# Side-chain swaps in a nanobody against an anti-anti-sigma factor

The target is an anti-anti-sigma regulatory factor (antagonist of anti-sigma factor) from Micromonospora.

Target sequence: MTPPPPPRRLALVEVRIDEDDLHQLRETRACLDRLLALRPGRVEVDLSGCRRLDLAALHLLRDVHRRLAEVRAVLAVRAADPEVRRSLRAAGLEPSLPAPADQEGRVR

Starting nanobody, numbered sequentially along its chain: QVQLVESGGALVQPGGSLRLSCAASGFISSSAILRWYRQAPGKEREWVAGMKSPLSIRSYEDSVKGRFTISRDDARNTVYLQMNSLKPEDTAVYYCNVEDGGTYWGQGTQVTVSS

This is the structural model for those sequences.
Amino acid sequence: MTPPPPPRRLALVEVRIDEDDLHQLRETRACLDRLLALRPGRVEVDLSGCRRLDLAALHLLRDVHRRLAEVRAVLAVRAADPEVRRSLRAAGLEPSLPAPADQEGRVR
Amino acid sequence: QVQLVESGGALVQPGGSLRLSCAASGFISSSAILRWYRQAPGKEREWVAGMKSPLSIRSYEDSVKGRFTISRDDARNTVYLQMNSLKPEDTAVYYCNVEDGGTYWGQGTQVTVSS
């Protein structure tokens, strides 16, 4: 039995980057490079597990943003920590909150 | 060889939720690619969601994004599909697929969303 062909496109890809991934930035970059080769239409990066982003991490996210924009795709970044959010804004990456919450019962 | 058995399919009302499970009988490596497919009557099997490491990368077909969540529990050797806000259009047989040195399929579990 022949398996169905893989999808011609990936509409949404979710990625979680935590503190350990930021300590292994070369491996994280390689993984993101392979992901972008699949030509996703939208990539959502969840940074809610991070308390700070150094310049190298910010440069990586800006590079991903630029590469997605070149093919009319979207990067969305979610972050909760106020310092992480400020760093993202300073880098031109407007973060959204991890979950829009009017109340606890609507999350996840 | 890995054998996959899906479970959790049921008849539910629109707006309801279900959690599908895919229990594996053999070793699934941490680098395996995990997927859910579905096949509605008279239609071809279509990809629904996928998951791979590292970075817990999860990907979803447009019609299910925001409603379905793929996950795995390594301790139980099981793949899950949490389905929320179910619609009649989600009615299908759901299949688990694992790619780990080879390609493995389960026999499917029926999900029916109807009043």

All structures and changes in binding described here are computed predictions, not measurements.

## 1. Position 58

Swapping R to H at position 58, in the binder's CDR2, yields a looser predicted binder. R58 makes a backbone-to-backbone hydrogen bond with E14, on a target strand. Histidine could make the same bond, yet the variant has no reliable pose. Losing a positive charge near the acidic E14 may be the cost.

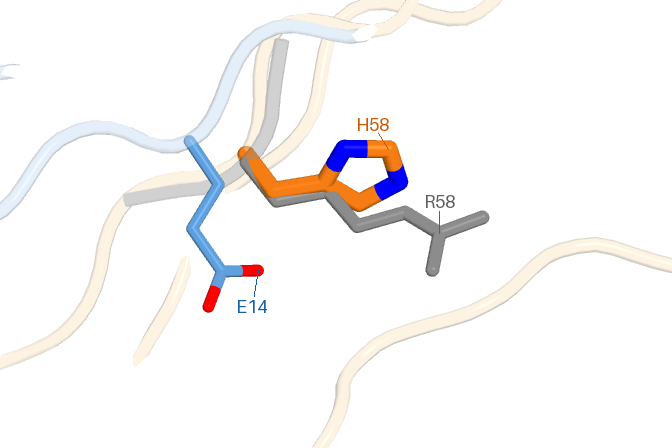
R to H at position 58 beside target E14, overlaid on the earlier pose, with the old side chain gray, the new one orange and target residues blue. Only one of the repeated predictions is pictured each time, with dashes for its possible hydrogen bonds; some don't hold up in repeat predictions, and the text doesn't count them.

## 2. Positions 57 and 58

For I to M at position 57 together with R to H at position 58, the predicted verdict is unfavorable. In the baseline, still the starting design, CDR2 residue I57 grazes target V13, E14, V15, C31 and L35. The variant cannot be placed with confidence. H58 is already a setback alone, so we learn little about methionine.

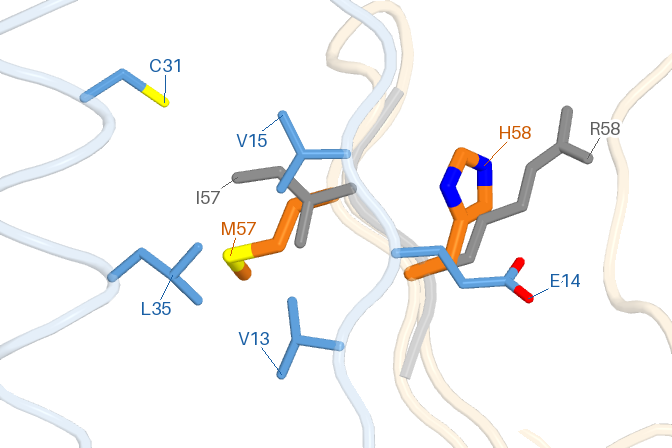
I to M at position 57 and R to H at position 58, overlaid on the earlier pose near target V13, E14, V15 and L35.

## 3. Positions 57 and 58

The variant with I to Y at position 57 and R to N at position 58 is computed to be strongly detrimental. Its pose is uncertain. Tyrosine may crowd the space between the target's strand and helix, while asparagine removes the charge near E14. Either could be responsible.

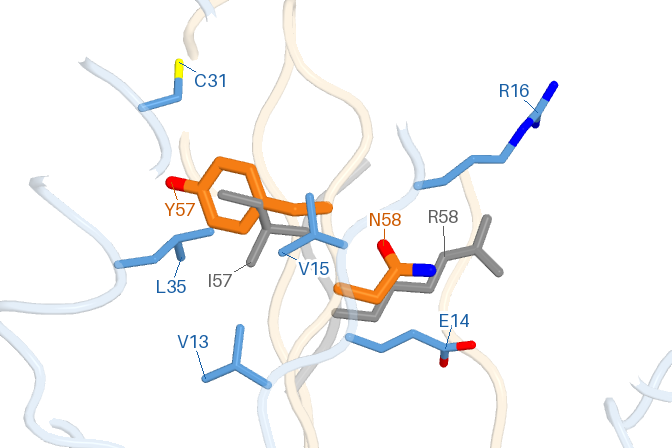
I to Y at position 57 and R to N at position 58, with target V13, E14, V15, R16, C31 and L35.

## 4. Positions 55 and 59

Swapping L to A at position 55 and S to Y at position 59, both in CDR2, loosens predicted binding. L55 nestles against target V15 and the helical residues D21, T28, C31 and L32, and its backbone hydrogen-bonds to that of R16. S59 only brushes target L10, L12 and V13. No dependable pose emerges. Alanine would leave the L55 pocket underfilled, though the bulky tyrosine may also contribute.

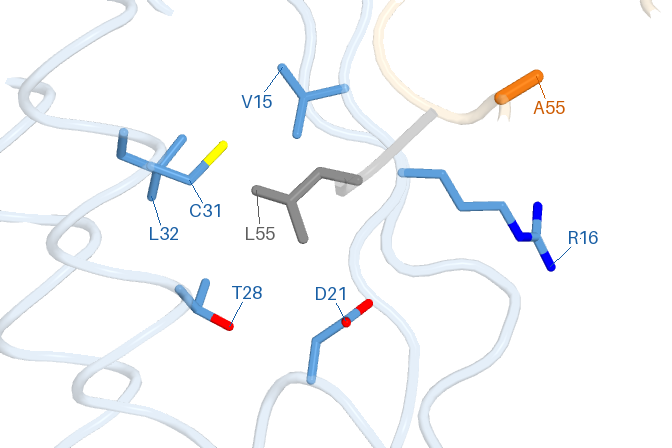
L to A at position 55, overlaid on the earlier pose among target V15, R16, D21, T28, C31 and L32.

## 5. Position 55

Looking at L to F at position 55, the predicted verdict is strongly unfavorable. Leucine's snug packing gives way to an uncertain pose. Both residues are hydrophobic, so the pocket probably selects for shape, and a rigid ring may not fit.

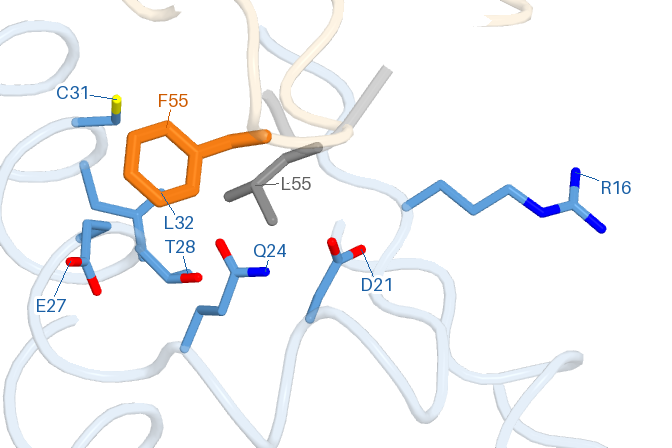
L to F at position 55, with target R16, D21, Q24, E27, T28, C31 and L32.

## 6. Position 58

The variant with R to K at position 58 proves inconsequential in the prediction. K58 keeps the backbone bond to target E14. The binder's framework gives up contacts from W47 to target L10 and from D62 to A11, along with Y60's backbone bond to L12. Lysine's retained positive charge may explain why it is tolerated, but the baseline stays unchanged.

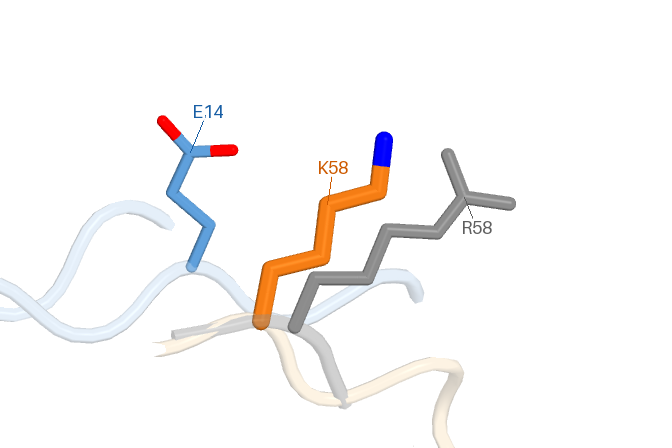
R to K at position 58, beside target E14.

## 7. Positions 31 and 52

Swapping S to D at position 31 and K to E at position 52 yields a tighter predicted binder. Position 31, in CDR1, has no lasting target contact before or after. In CDR2, K52 has none either, but E52 forms a salt bridge with target R34, and binder I57 now rests against target L35. Reversing the charge near an arginine is a plausible source of the gain, although neither swap is tested alone. Both enter the baseline.

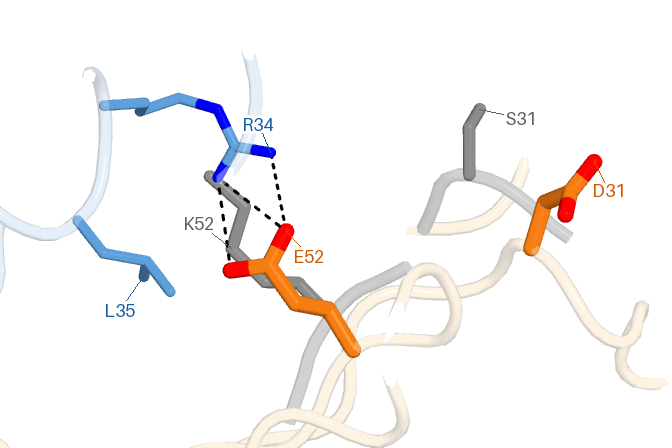
K to E at position 52 and S to D at position 31, with target R34 and L35.

## 8. Positions 55 and 56

For L to Q at position 55 with S to L at position 56, the computed verdict is strongly unfavorable. The variant has no trustworthy pose. Glutamine brings a polar amide to leucine's largely nonpolar pocket, and the new leucine adds bulk where CDR2's S56 only skims target E14 and R16. The two effects cannot be separated.

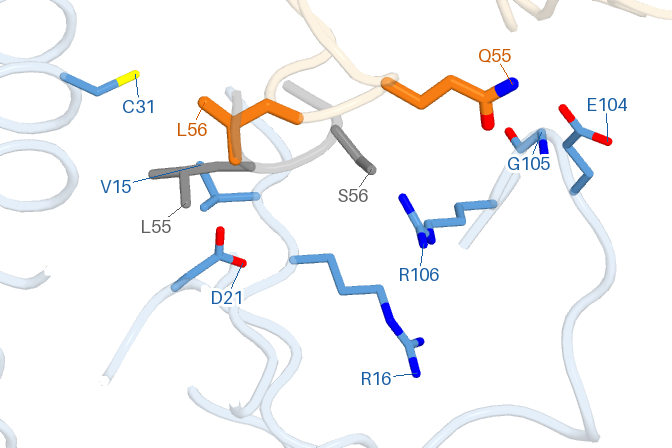
L to Q at position 55 and S to L at position 56, overlaid on the earlier pose near target V15, R16, D21 and C31.

## 9. Positions 35 and 58

The variant with R to S at position 35 and R to P at position 58 is predicted to be highly detrimental. Binder R35, in CDR1, hardly reaches target P3, whereas R58 pairs with the backbone of E14. The variant's placement is unresolved. Proline is the likelier cause, since it lacks an amide hydrogen and disrupts strand pairing, but the swaps come together.

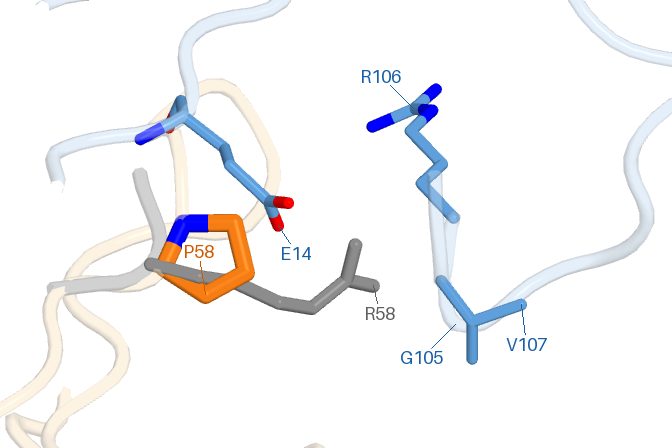
R to P at position 58, overlaid on the earlier pose near target E14, G105, R106 and V107.

## 10. Position 57

Swapping I to M at position 57, this time alone, tightens predicted binding. I57 lies against target C31 and L35 on the helix. M57 keeps L35 and trades C31 for V13 and V15 on the strand. An unbranched side chain may settle into this hydrophobic gap more easily than isoleucine, which branches next to the backbone. M57 joins the baseline.

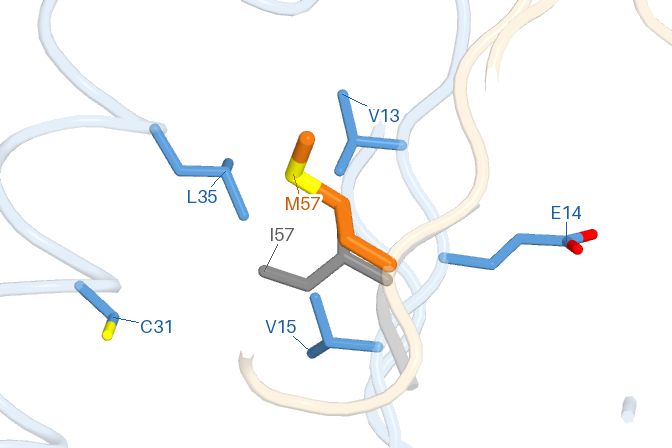
I to M at position 57, among target V13, E14, V15, C31 and L35.

## 11. Position 57

Looking at M to A at position 57, the predicted verdict is neutral. A57 retains target L35 but loses V13 and V15, while framework W105 picks up target M1. Methionine's reach thus seems dispensable, and shedding isoleucine's branch may matter more. The baseline keeps M57.

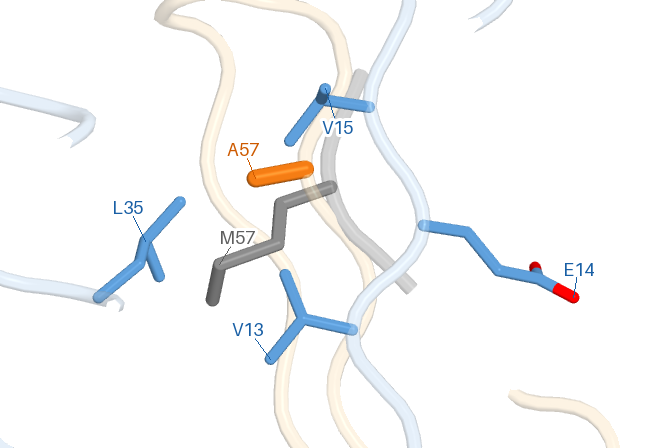
M to A at position 57, with target V13, E14, V15 and L35.

## 12. Position 35

The variant with R to N at position 35 is computed to be strongly beneficial. Binder R35 grazes target P3, and N35 only grazes R8, but the pose shifts. Framework Y37 leaves target P3 and P4, including a hydrogen bond to P4's backbone, to lie against P6 and bond to its backbone instead. Binder W47 gains packing against target R8.

Removing a long, positive side chain may let the target's arginine-bearing N-terminal loop settle onto the framework, making the benefit indirect. N35 is carried forward.

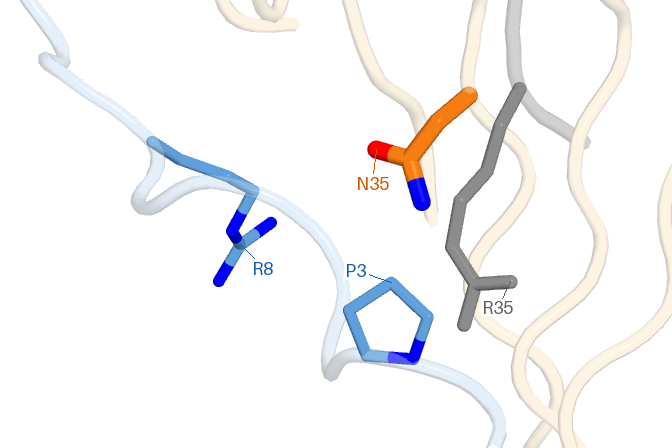
R to N at position 35, with target P3 and R8.

## 13. Positions 55 and 58

Swapping L to I at position 55 and R to M at position 58 yields a much looser predicted binder. I55 keeps target D21 and T28 but loses V15, C31, L32 and the backbone bond to R16. M58 still pairs with E14. Elsewhere, binder M57 loses target V13, while R45 gains P6 and E52 gains R34 and L35. Isoleucine appears to fill the pocket poorly, but the lost charge at 58 could also explain the decline.

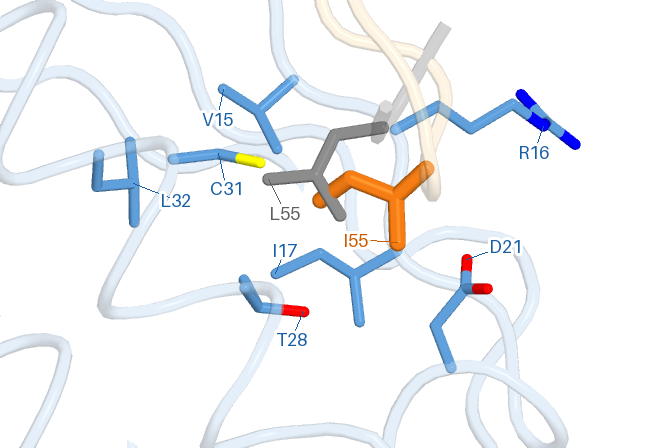
L to I at position 55, among target V15, R16, I17, D21, T28, C31 and L32.

## 14. Positions 58 and 59

For R to P at position 58 with S to T at position 59, the predicted verdict is strongly unfavorable. Baseline S59 now sits against target L10 and V13, next to R58's bond with E14. No convincing pose is found. Proline again threatens the strand pairing, which obscures any effect of threonine's extra methyl group.

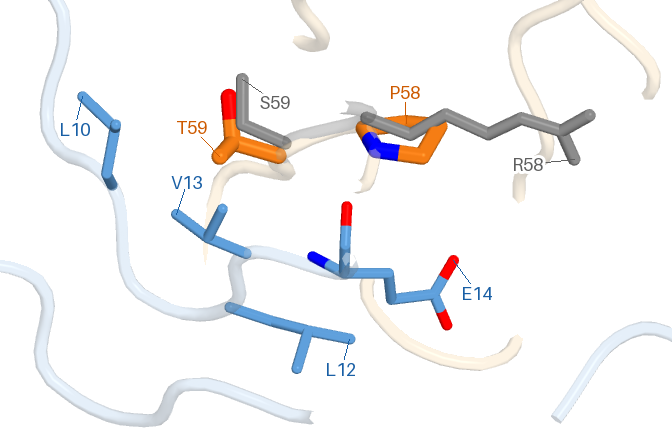
R to P at position 58 and S to T at position 59, overlaid on the earlier pose along target L10, L12, V13 and E14.

## 15. Positions 52 and 103

The variant with E to N at position 52 and T to S at position 103 is modelled as highly detrimental. In the current baseline, E52's salt bridge is with target R8, and CDR3's T103 lightly touches target P5. The variant's pose is unreliable. Neutral asparagine cannot form a salt bridge, which makes it the stronger suspect, though it is not isolated.

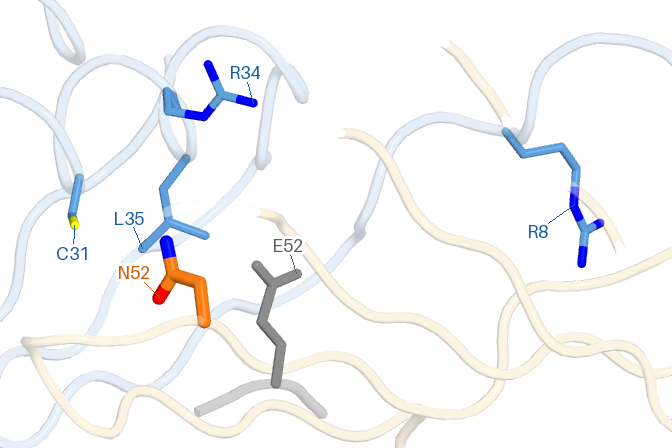
E to N at position 52, with target R8, C31, R34 and L35.

## 16. Position 58

Swapping R to M at position 58 alone greatly loosens predicted binding. The backbone bond to target E14 survives, but binder S59 loses its packing on target L10, and Y60 its packing on L12. New contacts from binder R45 to target P6, E52 to R34 and M57 to C31 do not compensate. A long side chain without the charge seems insufficient. This result also means that variant 13 cannot be blamed on I55.

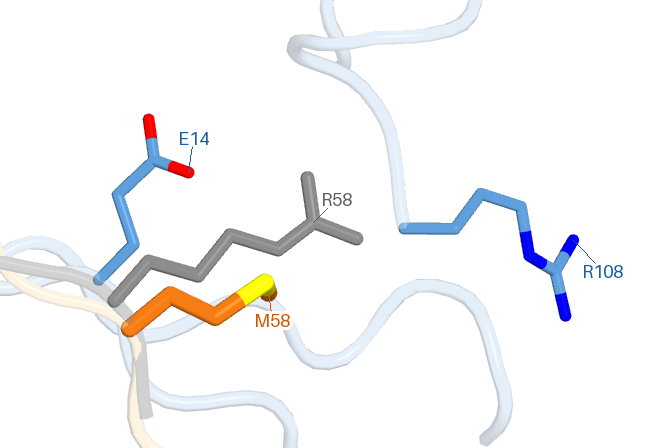
R to M at position 58, with target E14 and R108.

## 17. Position 58

Looking at R to A at position 58, the computed verdict is unfavorable. The backbone bond to target E14 persists, so the contacts do not explain the loss. Only lysine has matched arginine here, which suggests an electrostatic preference even though no salt bridge is seen.

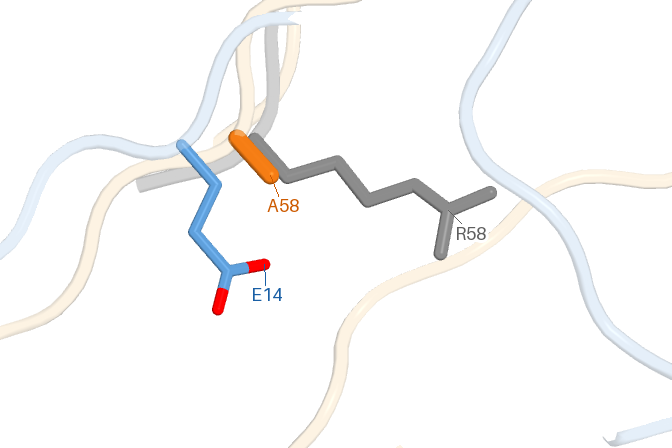
R to A at position 58, beside target E14.

## 18. Position 103

The variant with T to Q at position 103 is predicted to be inconsequential. The longer Q103 packs against target P5, which threonine only brushes, but binder Y37 loses its hydrogen bond to the backbone of target P6. These changes may offset each other, and the baseline keeps T103.

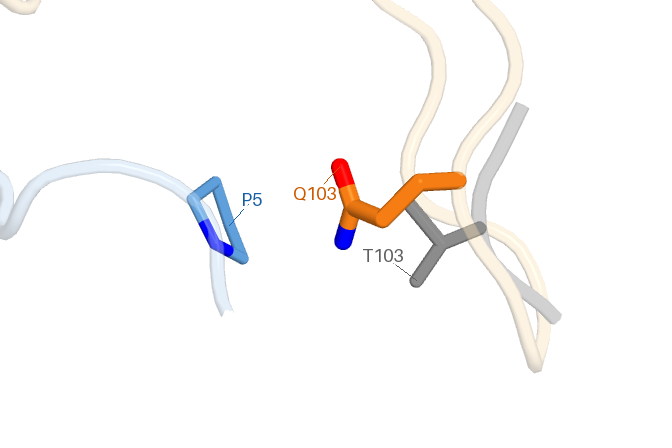
T to Q at position 103, beside target P5.

## What this target wants from a binder

The best design comes from variant 12 and carries S to D at position 31, R to N at position 35, K to E at position 52 and I to M at position 57. It is predicted to bind far better than the start, with a confidently modelled interface.

Final sequence: QVQLVESGGALVQPGGSLRLSCAASGFISSDAILNWYRQAPGKEREWVAGMESPLSMRSYEDSVKGRFTISRDDARNTVYLQMNSLKPEDTAVYYCNVEDGGTYWGQGTQVTVSS

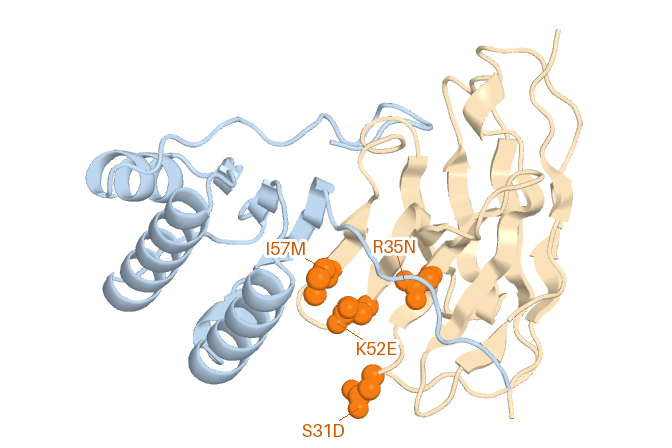
The final complex, with the target pale blue, the binder pale orange and the side chains that differ from the start as orange spheres.

The predictions favor a CDR2 that pairs with the target's strand and packs against the neighboring helix. Binder L55, R58 and framework Y60 make backbone bonds to target R16, E14, L12 and A11. Leucine is favored at 55, in the pocket lined by target V15, D21, T28, C31 and L32. Position 57 does well with methionine or alanine against target L35, and position 58 with a positive side chain.

Near the target's N-terminal loop, the predictions favor asparagine over arginine at binder position 35, with Y37 against target P5 and P6 and W47 against R8 to L10. They also appear to favor an acid at 52, within reach of target R8 or R34, although that evidence comes from paired swaps.

The predictions argue against phenylalanine at 55 and against histidine, methionine or alanine at 58. Paired swaps also cast doubt on other replacements for L55, on proline at 58 and on removing the charge at 52.